How does a binder grip a site where small nonpolar side chains on helices lie beside charged and polar ones? It must cover the former while offering partners to the latter. Here a nanobody faces that problem on ribulose-phosphate 3-epimerase from a Poribacteria bacterium.

Target: MERKRRSLQIPNPKIAPSLLAADFSRFGDEVKRMVDAGADMLHFDVMDGEFVPNFAISPPLIAAVRQITEVPFDVHIMVTHPLRYINALAEAGADFITFHIESSDEPNEVISAIKAHGIKPGLAFSPKTPTTAVIPYLSDIDLVLLMSVEPGFGGQAFQPSTFEKITALHQIKTVGARSPRPLDISIDGGVTTEIAPHAIREGATILVAGTAIFRSQQPEAVIEKLRTGTA

Starting nanobody, the first lead: QVQLVESGGGLVQAGGSLRLSCAASGITESINNMAWYRQDPGKQRALVARIFKSGITRYDDSVKGRFTISRDNAKNTVHLQMNSLKPEDTAVYYCNAFDPLLYESYWGQGTQVTVSS

Modelled complex:
């Protein structure tokens, strides 16, 4: 099967290591290791214990990491009331704030709050949520995040139904283009070098990967394989 | 107690320049960034520029290439150099500092910038 990027000169995707997979006892060193390995972004998972039954990265930790790198911060919030946290996350140093369509706040209000900080809004949806739920907001956001596993925990297998959702969003992006705001299509959950070529062909522009990168003795090589789509 | 005092605002013609200053006192080691926000009449306060302790900067897209944020650590002062000013830059400009340990955001009183055509 011919790679779509060869015929269309599509840029390589950005690779965003998920810091949830880092060794938390050595967090600063893990961040430096990912930056040195060529990460294009850093992915932070914020969880409130209510939206998902887990806790994770907080605004103070994001602020600490901001001091050691200029790499863009891809902040993903799995929280019931995202509006409550926008100011703190922005002031901590987020570059993207992505919230879930399944959350309890009005999406346009959350988007407006994010934009007020000069930050790029993103919208995520879980595997059981139909793609049509996010379509009304695509012209107002910079990033749509497809969860390819249930949110809240790492180590789950990639759900192949994600591929057709990527395709659908890519088609809407290319047919409905009007404003100069580019839209990133991001996937998160079970992303490996084996599935990356297919996701890229379908239109993914950001690949979030955790254990695939952090458990490697050669993370630079894994990041490059993910980026180029070669298995 | 953290206190932020803005100065340098005023009236300027389009295409001109202004330099805002924010004098900070009571700054703690845990405060890790300072910023400039602006508020247009009838709108919410919006980021203009932010500078982190490390020297990393972020800018709103509308001011990139025209505005420069800088910090003088010896004087505990943050500056905003505003060049190529447009009437759309007319707003009250606020200095901001954030303490991630205390989870507190601090604001100055604001300084008016008015850009006439």
């Amino acid at each position: 099967m011919e790679r779509k990027r060869r015929s269309l000169q599509i840029p390589n995707p950005k690779i965003a290591p998920s810091l949830l997979a880092a060794d938390f006892s050595r967090f600063g060193d893990e961040v430096k290791r990912m930056v040195d390995a060529g990460a294009d972004m850093l992915h932070f998972d914020v969880m409130d214990g209510e939206f998902v039954p887990n806790f994770a990265i907080s605004p103070p930790l994001i602020a600490a990491v901001r001091q050691i790198t200029e790499v863009p911060f891809d902040v993903h919030i799995m929280v019931t009331h995202p509006l409550r946290y926008i100011n703190a996350l922005a002031e901590a140093g987020a570059d993207f704030i992505t919230f879930h369509i399944e959350s309890s706040d009005e999406p346009n209000e959350v988007i407006s709050a994010i934009k007020a900080h000069g930050i790029k809004p993103g919208l995520a949806f879980s595997p059981k949520t139909p793609t049509t739920a996010v379509i009304p907001y695509l012209s107002d956001i910079d990033l749509v995040l497809l969860m390819s596993v249930e949110p809240g925990f790492g180590g789950q297998a990639f759900q192949p139904s994600t591929f057709e959702k990527i395709t659908a969003l890519h088609q809407i992006k290319t047919v409905g283009a009007r404003s100069p705001r580019p839209l990133d299509i991001s996937i998160d959950g079970g992303v490996t070098t084996e599935i990356a070529p297919h996701a890229i062909r379908e239109g993914a522009t950001i690949l979030v990967a955790g254990t695939a990168i952090f458990r490697s003795q050669q993370p630079e090589a894994v990041i490059e394989k993910l980026r180029t789509g070669t298995a | 107690q953290v206190q932020l005092v803005e100065s340098g605002g005023g009236l300027v013609q389009a295409g001109g320049s202004l330099r805002l200053s924010c004098a900070a006192s009571g700054i703690t080691e845990s405060i890790n960034n300072m910023a400039w926000y602006r508020q247009d009449p009838g709108k919410q306060r919006a980021l203009v520029a932010r500078i982190f302790k490390s020297g990393i900067t972020r800018y709103d897209d509308s001011v990139k290439g025209r505005f420069t944020i800088s910090r003088d650590n010896a004087k505990n002062t943050v500056h905003l150099q505003m060049n190529s000013l447009k009437p759309e830059d007319t707003a009250v400009y606020y200095c901001n500092a954030f303490d991630p340990l205390l989870y507190e955001s601090y604001w100055g009183q604001g300084t008016q910038v008015t850009v006439s055509s």

All structures are computer models, and the binding effects are predicted from them rather than measured. Numbering runs sequentially along each chain, without an antibody scheme.

## Mutant 1

Problem: Do R to I at position 50 and Y to F at position 103 improve binding?

Solution: No, a large regression is predicted. In the current lead, R50 rests against target E91, and Y103 against target P59 and A88. The mutant cannot be placed reliably, so contacts cannot explain the loss.

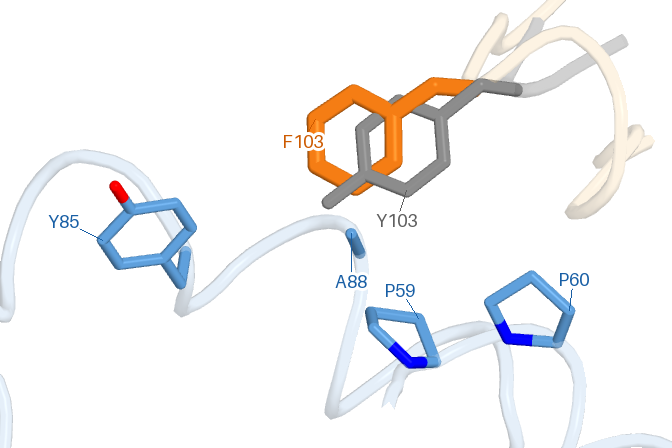
Y to F at position 103, old side chain gray and new orange, with target P59, P60, Y85 and A88 in blue. Only one of the repeated predictions is pictured each time, with dashes for its possible hydrogen bonds; the discussion ignores those that don't recur across predictions.

## Mutant 2

Problem: How is binding affected by P to I at position 100 and S to T at position 105?

Solution: Very positively, in the prediction. In CDR3, P100 touches only target A63, whereas I100 also covers P59 and P60, a nonpolar patch that plausibly suits its branched hydrocarbon. The hydroxyl at 105 switches its hydrogen bond from target E91 to N87. Both replacements carry forward, their shares unknown.

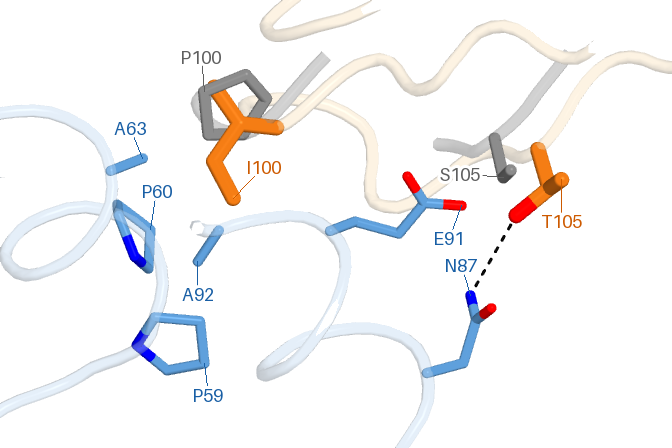
P to I at position 100 and S to T at position 105, with target P59, P60, A63 and N87.

## Mutant 3

Problem: Would K to S at position 53 with F to V at position 98 outcompete the current lead?

Solution: No, it is expected to lose. S53 gains a hydrogen bond to target Q67, but the smaller V98 no longer reaches target A88. Binder N32 and N33 also lose hydrogen bonds, which may add to the cost.

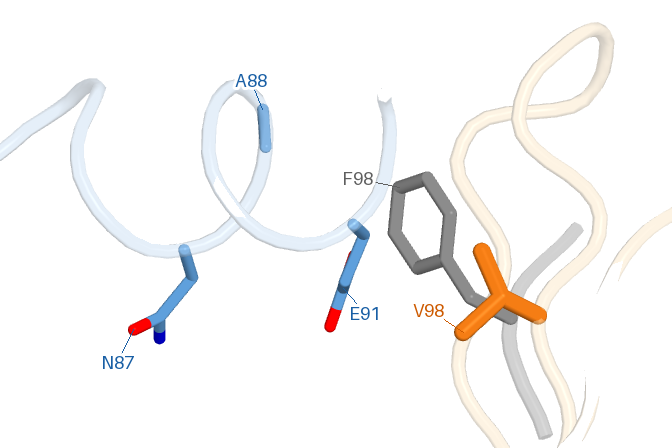
F to V at position 98, with target N87, A88 and E91.

## Mutant 4

Problem: Is S to I at position 54 with R to M at position 58 expected to enhance or reduce affinity?

Solution: It is expected to reduce it sharply. I54 still touches target Q67 but loses the backbone hydrogen bond. Neutral M58 gives up arginine's salt bridge to target D95 and hydrogen bond to the E70 backbone. These losses seem to outweigh any relief of repulsion from target R66.

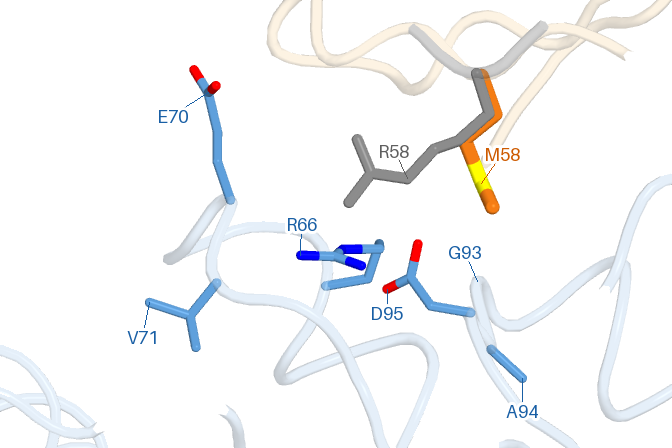
R to M at position 58, with target R66, E70 and D95.

## Mutant 5

Problem: With N to W at position 32 and R to N at position 50, does the binder become more or less sticky?

Solution: Far less sticky, as modelled. W32 lies against target A63, A64 and Q67 but loses asparagine's hydrogen bonds to Q67 and the E91 backbone. N50 loses the salt bridge to target E91. Extra packing apparently cannot replace these polar links.

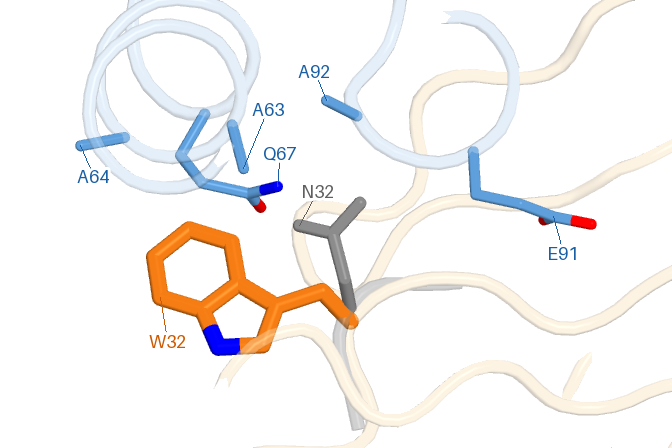
N to W at position 32, with target A63, A64 and Q67.

## Mutant 6

Problem: Would we welcome or regret ordering F to N at position 98 with Y to F at position 103?

Solution: Probably regret it; predicted binding worsens. N98 loses target A88, and F103 no longer rests steadily on target P59, P60 and A88. Uncovering this nonpolar surface may be the cost, though binder R50 also loses its salt bridge.

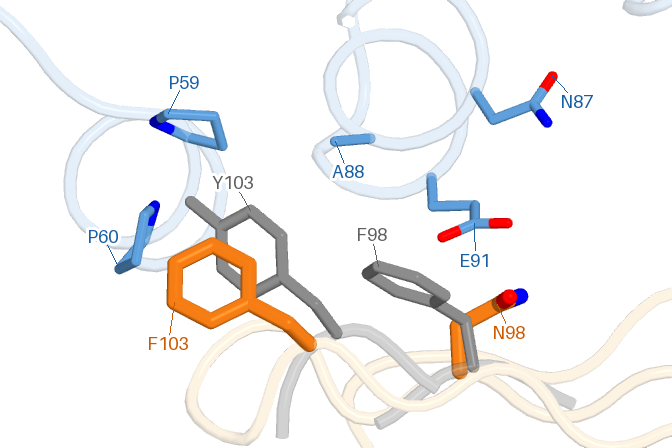
F to N at position 98 and Y to F at position 103, with target P59, P60, A88 and E91.

## Mutant 7

Problem: Do N to H at position 32 and R to Y at position 50 improve binding?

Solution: No, a large regression is computed. Binder N32 hydrogen-bonds to target Q67 and the E91 backbone, while binder R50 pairs with that glutamate's charge, as neutral tyrosine cannot. Without a trustworthy model of the complex, the cause stays uncertain.

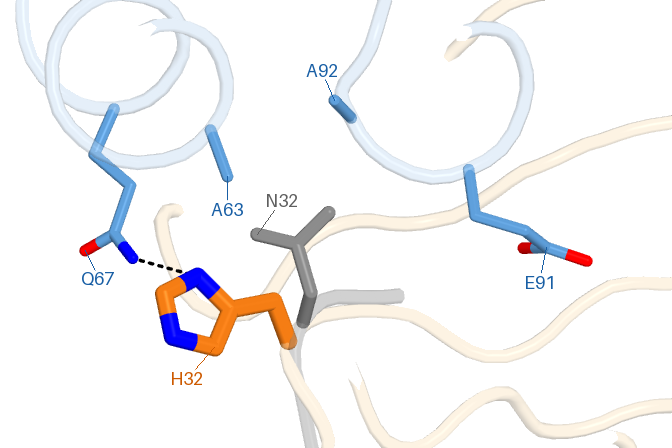
N to H at position 32, with target A63, Q67 and E91.

## Mutant 8

Problem: How is binding affected by N to Y at position 32 and F to H at position 98?

Solution: Very negatively, by prediction. Y32 trades hydrogen bonds for contact with target A63. H98 hydrogen-bonds to target E91 but leaves A88. Binder N33 and R50 each lose a polar link to that glutamate, suggesting a disturbed network.

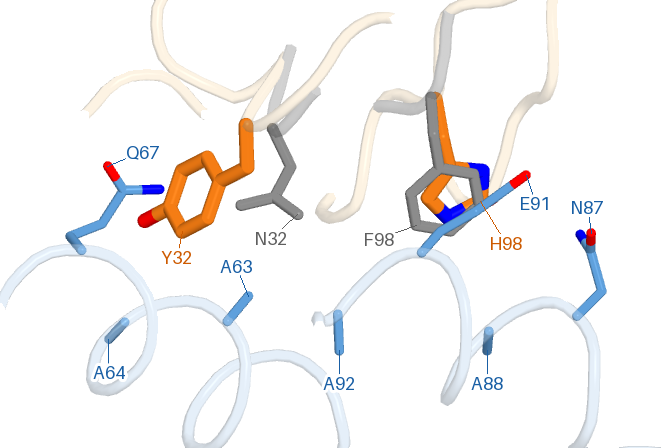
N to Y at position 32 and F to H at position 98, with target A63, Q67, A88 and E91.

## Mutant 9

Problem: Would F to V at position 52 with S to Y at position 54 outcompete the current lead?

Solution: No, it is predicted to lose badly. In CDR2, F52 lies against target R66 and G93, and S54 against target Q67. Valine may be too short or tyrosine too bulky, but no dependable placement emerges to test either idea.

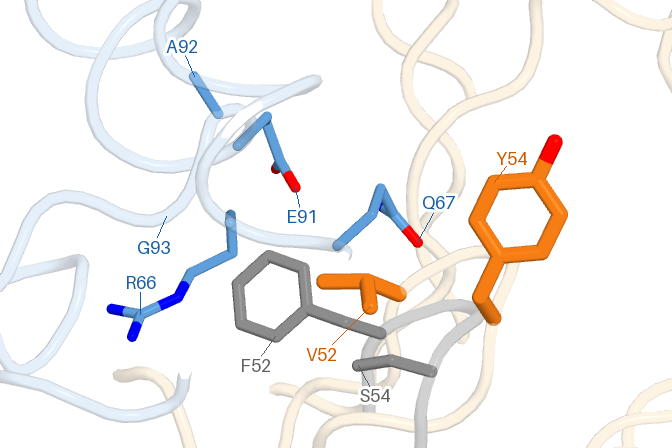
F to V at position 52 and S to Y at position 54, with target R66, Q67 and G93.

## Mutant 10

Problem: Should N to S at position 33 with T to S at position 105 enhance or reduce affinity?

Solution: It is expected to enhance it. S33 keeps a hydrogen bond to target E91, and the restored S105 keeps one to target N87. Binder Y37 gains a hydrogen bond to target E91, and binder R50 one to the target's H117 backbone. Smaller side chains perhaps let these neighbours settle closer. Both replacements carry forward.

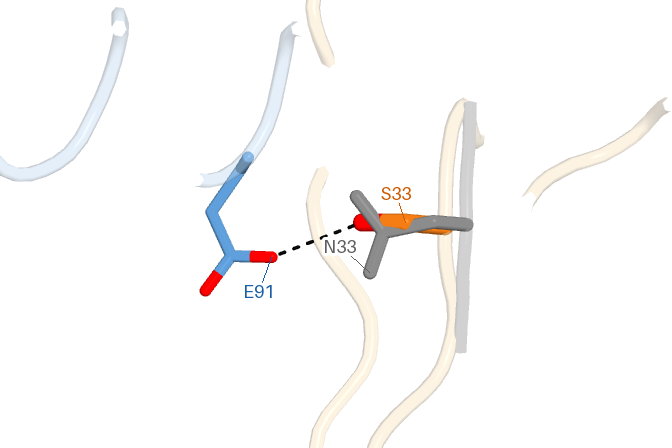
N to S at position 33, with target E91.

## Mutant 11

Problem: With N to V at position 32 and K to A at position 53, does the binder become more or less sticky?

Solution: About equally sticky, as modelled. V32 exchanges a hydrogen bond to the target's E91 backbone for packing against A63, perhaps an even trade. Position 53 only grazes target Q67 either way. The current lead stays.

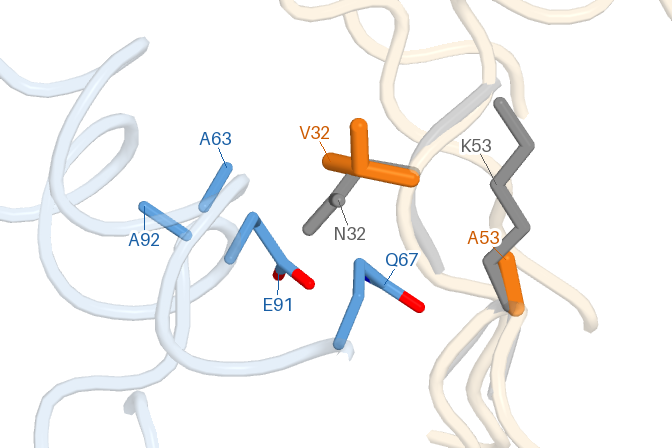
N to V at position 32 and K to A at position 53, with target A63, Q67 and E91.

## Mutant 12

Problem: Would we welcome or regret ordering N to Q at position 32 with N to S at position 96?

Solution: Probably welcome it; predicted binding improves. One methylene longer, Q32 nestles against target A63 and A92 and hydrogen-bonds to both backbones and to Q67. Position 96 has little contact before or after, so glutamine's reach is a plausible explanation, though untested alone. Both replacements carry forward.

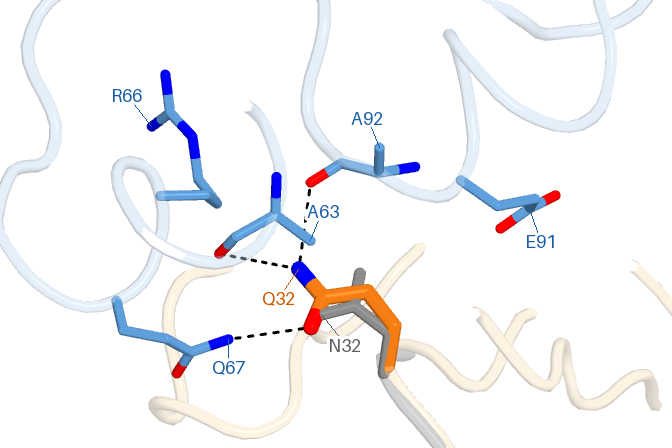
N to Q at position 32, with target A63, Q67 and A92.

## Mutant 13

Problem: Do I to H at position 100 and S to M at position 105 improve binding?

Solution: No, a large regression is predicted. The more polar H100 leaves target P59, P60 and A63 for A88 and A92. M105, lacking a hydroxyl, loses the hydrogen bond to target N87. Either loss could matter.

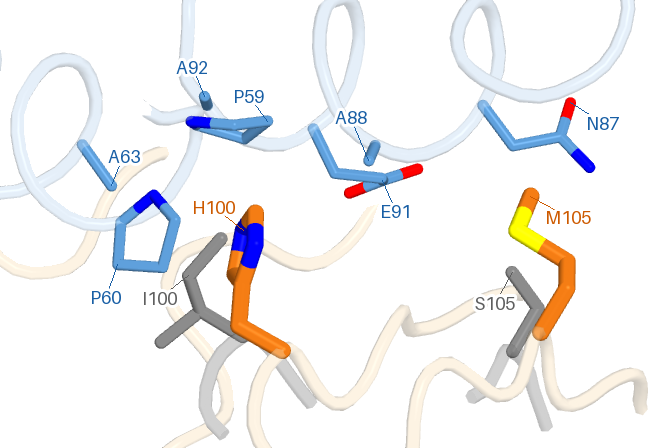
I to H at position 100 and S to M at position 105, with target P59, P60, A63, N87 and A88.

## Mutant 14

Problem: How is binding affected by F to D at position 52 and I to M at position 100?

Solution: Very negatively, as computed. D52 loses the ring's packing and, despite its charge, only brushes target R66. M100 keeps target P59 and P60 but loses A63, and binder Q32 loses its packing too. Poorer nonpolar fit is a likely reason.

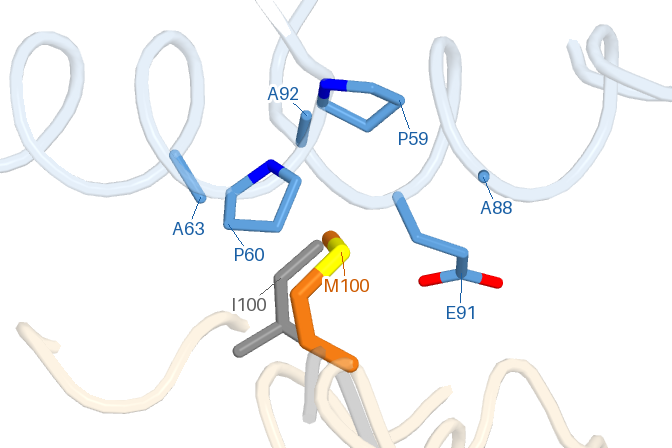
I to M at position 100, with target P59, P60, A63, E91 and A92.

## Mutant 15

Problem: Would F to I at position 52 with I to L at position 56 outcompete the current lead?

Solution: No, it is expected to fall far behind. I52 merely skims target R66 and G93, while L56 leaves target R66 and E70 for G93. Both stay hydrophobic, so shape appears to matter here.

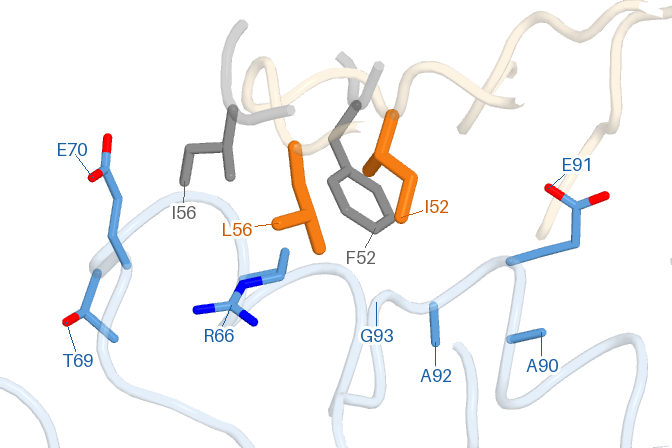
F to I at position 52 and I to L at position 56, with target R66, E70 and G93.

## What this target wants

Mutant 12 is best overall, predicted to bind far better than the start, from which it differs by Q32, S33, S96 and I100.

Final nanobody: QVQLVESGGGLVQAGGSLRLSCAASGITESIQSMAWYRQDPGKQRALVARIFKSGITRYDDSVKGRFTISRDNAKNTVHLQMNSLKPEDTAVYYCSAFDILLYESYWGQGTQVTVSS

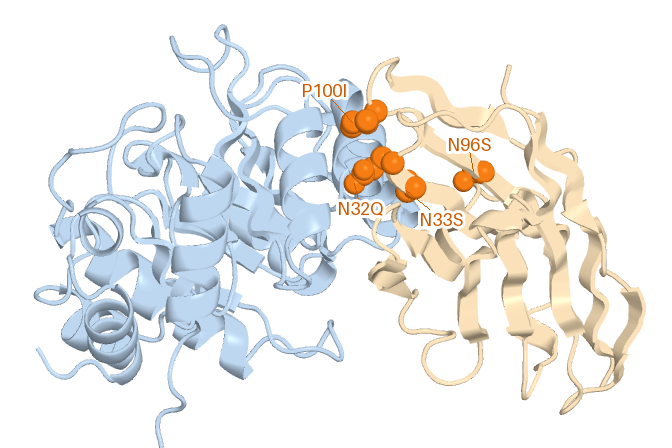
The final complex, target pale blue and binder pale orange, with changed side chains as orange spheres.

The predictions favor nonpolar cover for target P59, P60, A63 and A88, supplied by the binder's branched I100 and aromatic F98 and Y103. Beside target R66, they favor a ring at 52 and isoleucine at 56.

They also favor precise polar partners: a long amide at 32, small hydroxyl side chains at 33, 54 and 105, and arginines at 50 and 58 for target E91 and D95. Framework Y37, Q44 and L47, never varied, add contacts around target S112, A116 and H117.

Because replacements come in pairs, each preference is an inference. With that caution, the predictions argue against removing either arginine, putting a ring at 32, or giving up the rings at 52 and 98.